The target is the stage 0 sporulation protein A homolog from Eubacteriales.

Target sequence: MKRILIVDDSPDFLDALSYILKKHYEVTTAGGVAEAKAGLLTSAFDVICSDYYMADGTGLDLLEFCKQEKISVSFILMSATWEQHIVIEAKLYGAVFVEKTDSDLLSVIRENAD

Starting antibody Fv, with VH and VL each numbered sequentially: VH: QVQLVQSGAEVKKPGSSVKVSCKASGGSFIDSAVSWVRQAPGQGLEWMGWIDTNYGKTNYAQKFQGRVIITADESSNTAYMELNSLKSEDTAVYYCAKQGFYIGSAPYDILLAPFEIWGQGTMVTVSS VL: DIVLTQTPLSLPVSLGDQASISCRSSQSLLNSNGDNTLHWYLQKPGQSPKLLIYKASKRASGVPDRFSGSGSGTDFTLKISRVEAEDLGVYFCSQTSSSNIITFGAGTKLELK

Here is the predicted structure of the unmutated complex.
Amino acid sequence: MKRILIVDDSPDFLDALSYILKKHYEVTTAGGVAEAKAGLLTSAFDVICSDYYMADGTGLDLLEFCKQEKISVSFILMSATWEQHIVIEAKLYGAVFVEKTDSDLLSVIRENAD
Amino acid sequence: QVQLVQSGAEVKKPGSSVKVSCKASGGSFIDSAVSWVRQAPGQGLEWMGWIDTNYGKTNYAQKFQGRVIITADESSNTAYMELNSLKSEDTAVYYCAKQGFYIGSAPYDILLAPFEIWGQGTMVTVSS
Amino acid sequence: DIVLTQTPLSLPVSLGDQASISCRSSQSLLNSNGDNTLHWYLQKPGQSPKLLIYKASKRASGVPDRFSGSGSGTDFTLKISRVEAEDLGVYFCSQTSSSNIITFGAGTKLELK
């Protein structure tokens, strides 16, 4: 099974998304930037799907962390709203952007995992 | 692009059953729902029910409760609708339609997207 | 069940006319994400329905910008700024505000005068 890390500071969103994905993937969740970094240092993942705005930082902080630590992983940035600077930042770092409430979220995750 | 290909037209006698298939090609039903919608000649669209293809949960319109069985086979990418105890008023075109999920804001809150992709329809004629 | 009432049931037009179709819901169609779960489909003669507008106002892929949707809660409108021949057919509104029950409006036939 491919391994997916989902990062979001909303426990309800994590539970909802994990419920669907765990049918076909090995899903790990993290509630914020610090927890995600700890997980990335101790386990390997095929895909990271991270919210942009979190209480302890941003999904960009995680993306930069992966680059600094030379962690090779497909990175998806998600946000509740479309914002041009987030889309540009995702593109510059080679990450994929998706809106959290889009029905494309699941297909974007699958395409980057498989 | 995913396409939904349905089984061929059927002629049935009253009191019998029909089972219509809907196969996904160029993709799969993974992480989606499949609805069945029918349309009697010259009439509007009538939703019959849906199935969550990941976990097999079904929901049926009250009108069809007890007569309709919707199933899905993940290994063959095929969904099925079986309608029992057929009557002449069940004469209709039966469509399958694929729906994605939106992720809700509550635990296990899965919200249905609209009917994104439709099959070509299957004419079922019930006559004596 | 949530009842969707479409008006008019028949809409005769000339090509190039503006057209407006109403869908009224017996209950609010806002979901837990705050989205209006009202969608519009076009069924051309002899074809399967096709998604036109979703979440009240968003155009599906490949839908021309002459189609627009508006409204919130219980009252929704589909507008066509300049009707073309390929727009003729039956328009249905549908709601997905609950995962248990999905309903359709009765349809509006857009036809030439």

Every structure and binding effect described here is a computed prediction, and none has been measured.

The first variant changes VH Ile30 to Asp, VH Asp31 to Lys and VH Tyr102 to Gln. The predicted outcome for engagement of the target is a large loss. In the starting design, CDR-H1 rests Ile30 against the target's His24 and Arg110, and Asp31 forms a salt bridge with that arginine. Tyr102, in CDR-H3, lies against the target's Asp102 and Ser103. The variant cannot be placed reliably. A lysine facing Arg110 would turn attraction into repulsion, though the other mutations may also contribute.

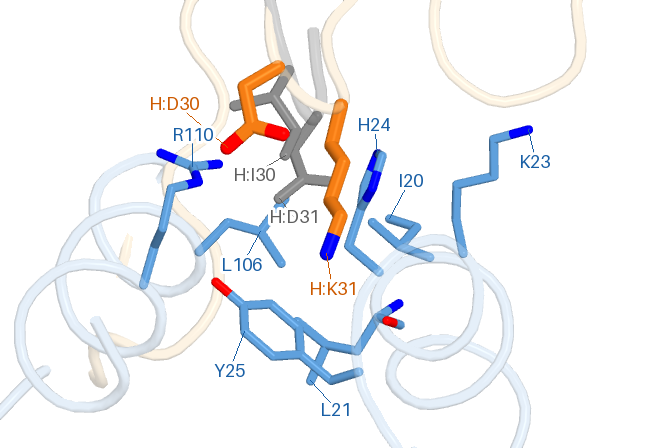
VH Asp31 to Lys and Ile30 to Asp, overlaid on the earlier pose near the target's His24 and Arg110, with old side chains gray, new ones orange and target residues blue. Here and below, any dashes link polar atoms that lie close in one sampled model; a bond that most other predictions lack is treated as absent in the text.

Next come VH Tyr55 to Gly, Tyr102 to Phe and Tyr108 to Leu. By the model's reckoning, this variant is a far weaker binder than the starting design. Tyr55, in CDR-H2, hydrogen-bonds to the backbone of the target's Tyr19 and touches Lys23, while VH Tyr108 also meets Tyr19. No dependable complex emerges. Glycine removes a whole side chain and leucine an aromatic ring, so lost support around Tyr19 is a plausible cause.

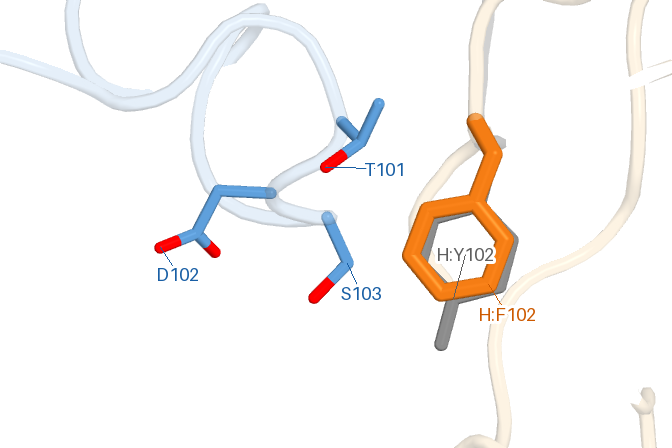
VH Tyr102 to Phe beside the target's Thr101, Asp102 and Ser103.

Predicted binding verdict for VH Thr53 to Ala with VH Ala106 to Ser: worsened. Thr53, in CDR-H2, has no stable contact, and Ala106, in CDR-H3, only grazes the target's Asp12 and Ala16. The variant's position is uncertain, and such faint contacts do not explain why.

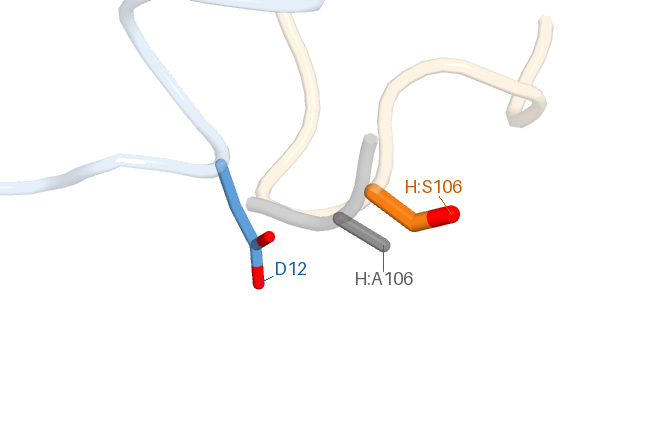
VH Ala106 to Ser near the target's Asp12.

With VH Ile103 to Arg and VL Asn33 to Gly, predicted binding is sharply down against the starting design. Ile103 sits on a hydrophobic helical patch formed by the target's Phe13, Ala16 and Leu17, whereas VL Asn33 merely brushes Thr101. No convincing pose remains. Burying a charge against nonpolar side chains is costly, making the arginine the likelier cause.

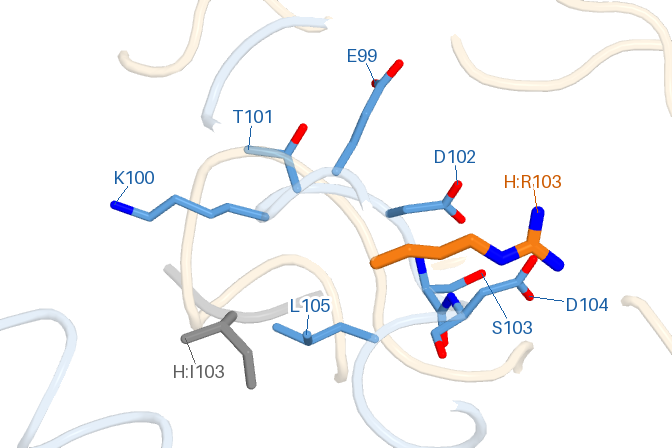
VH Ile103 to Arg, overlaid on the earlier pose, with the target's Glu99 through Leu105.

The next variant combines VH Ala106 to Ser, VH Pro107 to Asp and VL Leu30 to Val. In silico, its affinity improves, and it becomes the best design so far. None of the new side chains holds a lasting contact, and the proline's contact with the target's Asp12 is gone. Elsewhere, VH Ile103 gains the target's Ile20, VH Ser105 reaches Thr101, and VH Tyr108 leaves Tyr19 and picks up Ser10. VH Asp31 and Phe101 loosen from the target's Leu106. Removing a rigid proline may let CDR-H3 settle differently, but no mutation can be credited alone.

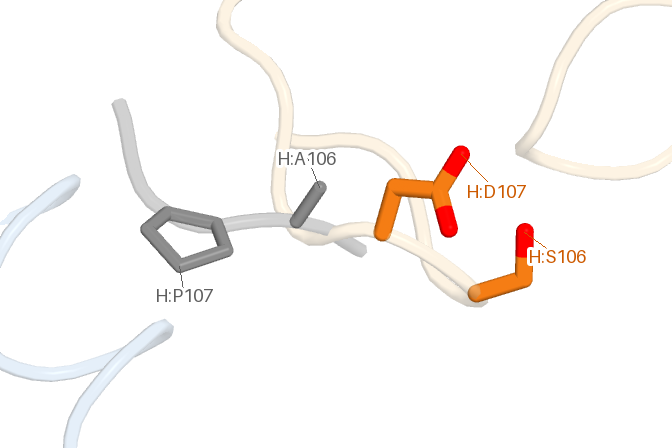
VH Pro107 to Asp and Ala106 to Ser, with the old binder overlaid on the new pose.

For VH Asp31 to Ala, Phe101 to Met and Ser105 to Gly, the predicted outcome is a loss. Ala31 touches the target's Leu106 but gives up Ile20 and the Arg110 salt bridge. In CDR-H3, Met101 is as peripheral as the phenylalanine was, and Gly105 keeps only a trace of the contact with the target's Thr101. New hydrogen bonds, from VH Asp52 to the target's Tyr19 and VH Asn54 to His24, apparently fail to compensate.

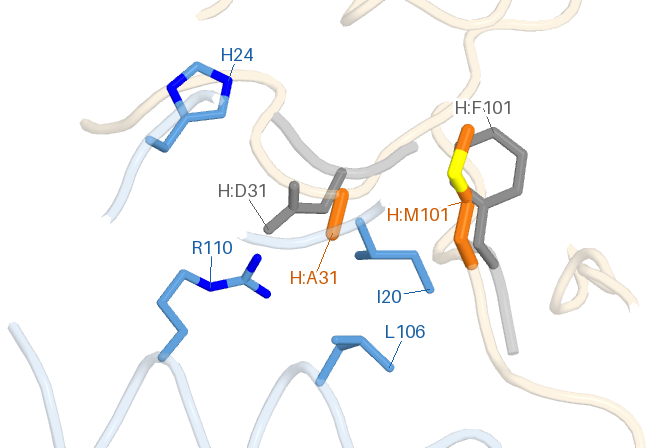
VH Asp31 to Ala and Phe101 to Met, with the target's Ile20, His24, Leu106 and Arg110.

Changing VH Gly104 to Tyr, Tyr108 to Val and Ile110 to Phe gives, by the model's reckoning, a much weaker binder than the best design so far. Within CDR-H3, Tyr108 spans the target's Ser10, Asp12, Phe13 and Lys100, Ile110 meets Tyr19 and Ile20, and Gly104 skims Thr101. The variant finds no clear placement. Valine probably lacks the tyrosine's reach, and the added rings may crowd the loop.

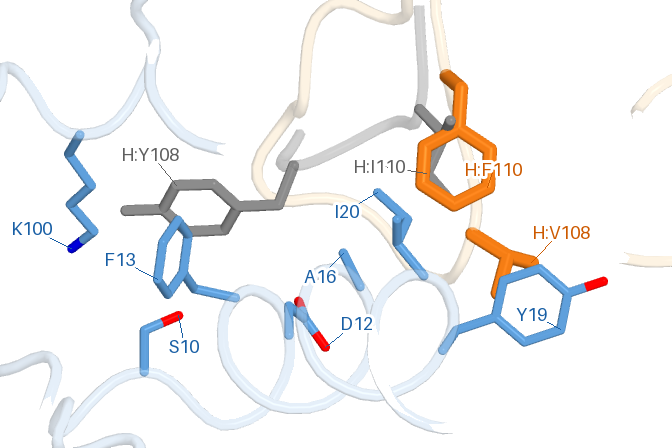
VH Tyr108 to Val and Ile110 to Phe, overlaid on the earlier pose near the target's Phe13, Tyr19, Ile20 and Lys100.

Predicted binding verdict for VH Asn54 to Asp, VH Tyr55 to Ile and VL Lys55 to Thr: greatly worsened. Asn54 makes a backbone hydrogen bond with the target's Lys23, while VL Lys55 by now hardly reaches Ser103. The new complex is unresolved. Aspartate might seem to suit a lysine neighbour, but any benefit could be outweighed by isoleucine's lack of a hydroxyl for the target's Tyr19 backbone.

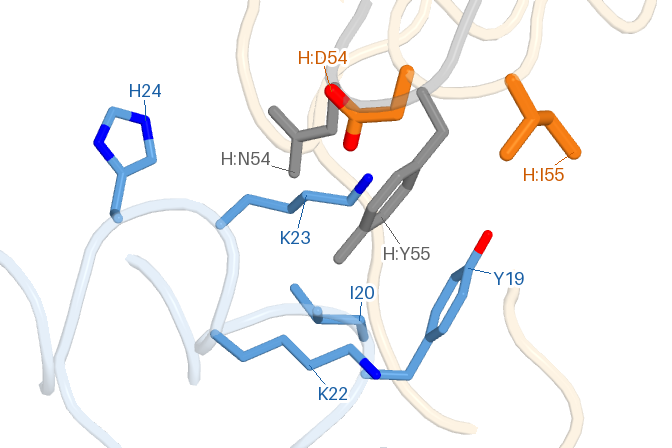
VH Asn54 to Asp and Tyr55 to Ile beside the target's Tyr19, Lys23 and His24.

With VH Thr53 to Ala and VH Asp107 to Gly, predicted binding is up, giving a new best design so far. Position 53 still has no stable contact, and Gly107 lightly touches the target's Asp12. Glycine may help by adding flexibility or removing a negative charge near that aspartate. Ala53 and Ser106, unfavorable as a pair earlier, now coexist, suggesting that their effect depends on the surrounding sequence.

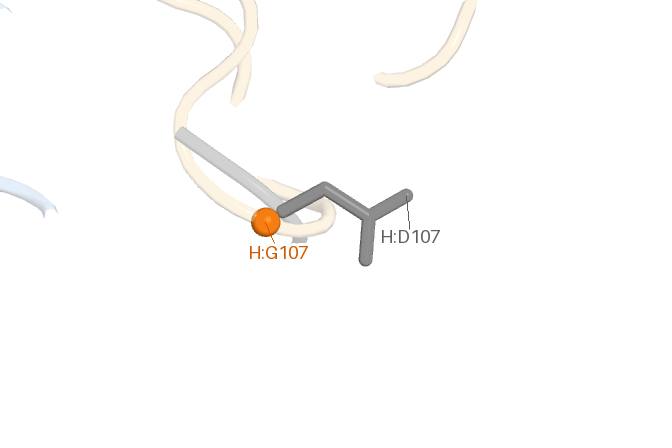
VH Asp107 to Gly in close-up.

Next are VH Val34 to Ile and VH Asp109 to Gly. In silico, affinity falls far below that of the best design so far. Neither original residue consistently touches the target, yet the variant has no trustworthy pose. The contacts offer no explanation, though either residue might help shape its loop.

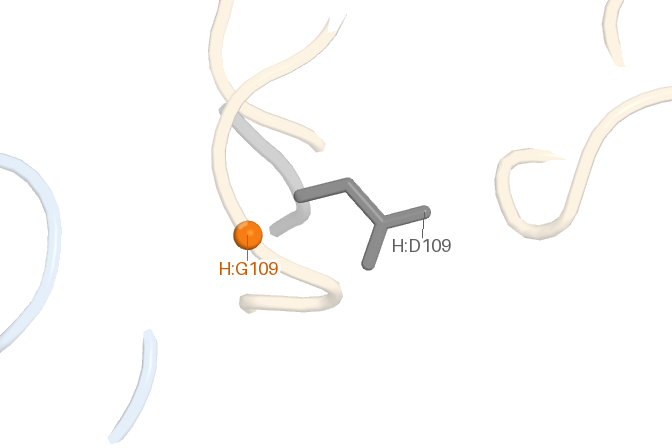
VH Asp109 to Gly in close-up.

The predicted outcome of VH Tyr102 to Asn, made alone, is a large loss. The tyrosine lies against the target's Ser103, and with asparagine the complex cannot be modelled with confidence. So modest a contact suggests that the tyrosine also supports CDR-H3 itself. Glutamine and phenylalanine appeared in unfavorable variants too, though alongside other mutations.

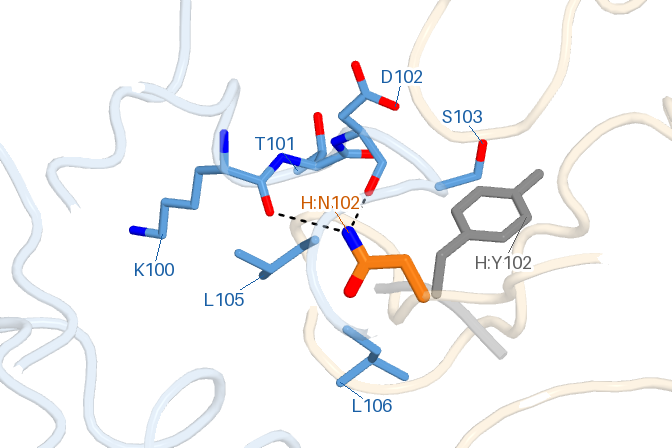
VH Tyr102 to Asn near the target's Asp102, Ser103 and Leu106.

VH Asn54 to Arg with VH Tyr108 to Asn makes, by the model's reckoning, a far weaker binder than the best design so far. Tyr108 covers the target's Asp12 and Phe13 and now hydrogen-bonds to Lys100. The variant's placement is unreliable. Asparagine is probably too short to do both jobs, and Arg54 would bring a positive charge beside the target's Lys23.

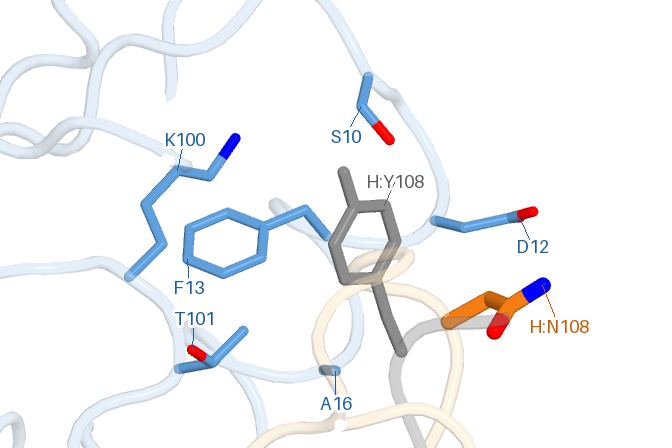
VH Tyr108 to Asn with the target's Ser10, Asp12, Phe13 and Lys100.

Predicted binding verdict for VL Asn31 to Asp: improved, making this the best design so far. Neither side chain at this CDR-L1 position holds a steady contact. VH Tyr102 loses the target's Ser103, and VL Asn33 loses a hydrogen bond to Thr101. The gain belongs to this single mutation, but the contacts do not account for it.

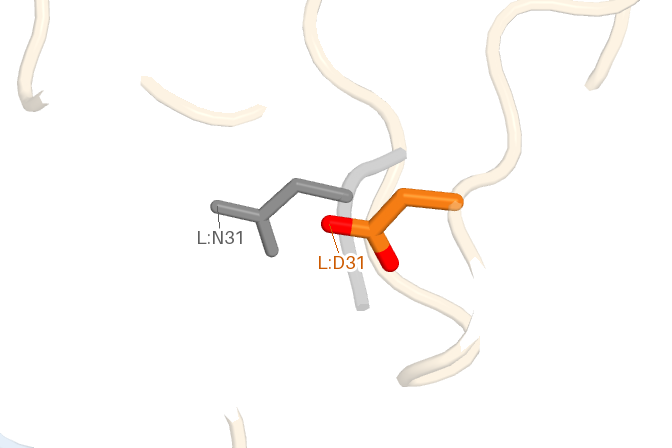
VL Asn31 to Asp in close-up.

With VH Asp31 to Met, Asn54 to Thr and Ile103 to Asn, predicted binding is far below that of the best design so far. The original residues engage the target's Arg110, Lys23 and hydrophobic patch respectively, and no credible pose survives their replacement. Methionine cannot form the salt bridge, and asparagine is a polar partner for a nonpolar surface, so either could be responsible.

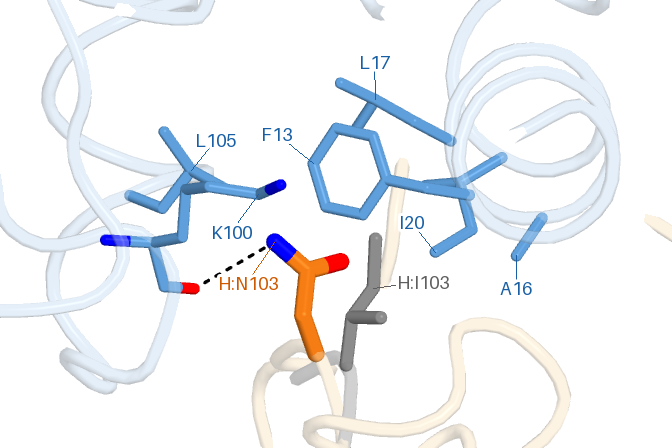
VH Ile103 to Asn with the target's Phe13, Ala16, Leu17 and Ile20.

The best design overall carries VH Thr53 to Ala, Ala106 to Ser and Pro107 to Gly, plus VL Leu30 to Val and Asn31 to Asp. It is predicted to bind far better than the starting design, with moderate confidence in its interface.

Final sequence: VH: QVQLVQSGAEVKKPGSSVKVSCKASGGSFIDSAVSWVRQAPGQGLEWMGWIDANYGKTNYAQKFQGRVIITADESSNTAYMELNSLKSEDTAVYYCAKQGFYIGSSGYDILLAPFEIWGQGTMVTVSS VL: DIVLTQTPLSLPVSLGDQASISCRSSQSLVDSNGDNTLHWYLQKPGQSPKLLIYKASKRASGVPDRFSGSGSGTDFTLKISRVEAEDLGVYFCSQTSSSNIITFGAGTKLELK

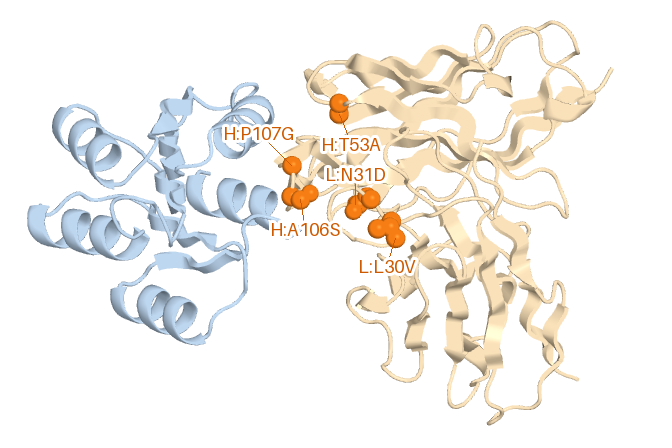
The final complex, with the target pale blue, the binder pale orange and side chains that differ from the start as orange spheres.

The predictions favor an interface carried by VH. Aliphatic side chains at VH 103 and 110 cover the target's helical face from Phe13 to Ile20. VH Asp31 supplies a negative charge for the target's Arg110, with VH Ile30 and framework Glu74 meeting His24. VH Asn54 and Tyr55 provide hydrogen bonds at the target's Lys23 and Tyr19, and VH Tyr108 offers a ring and hydroxyl to Phe13 and Lys100. Most of these positions were changed only in combination, if at all, so their individual importance is inferred.

The predictions also favor keeping VH Tyr102, despite its fading contact, and they place the gains at positions with little direct contact, including glycine at VH 107 and aspartate at VL 31. They argue against polar or charged residues on the hydrophobic patch, positive charges facing the target's Arg110 or Lys23, and smaller replacements for the interface tyrosines.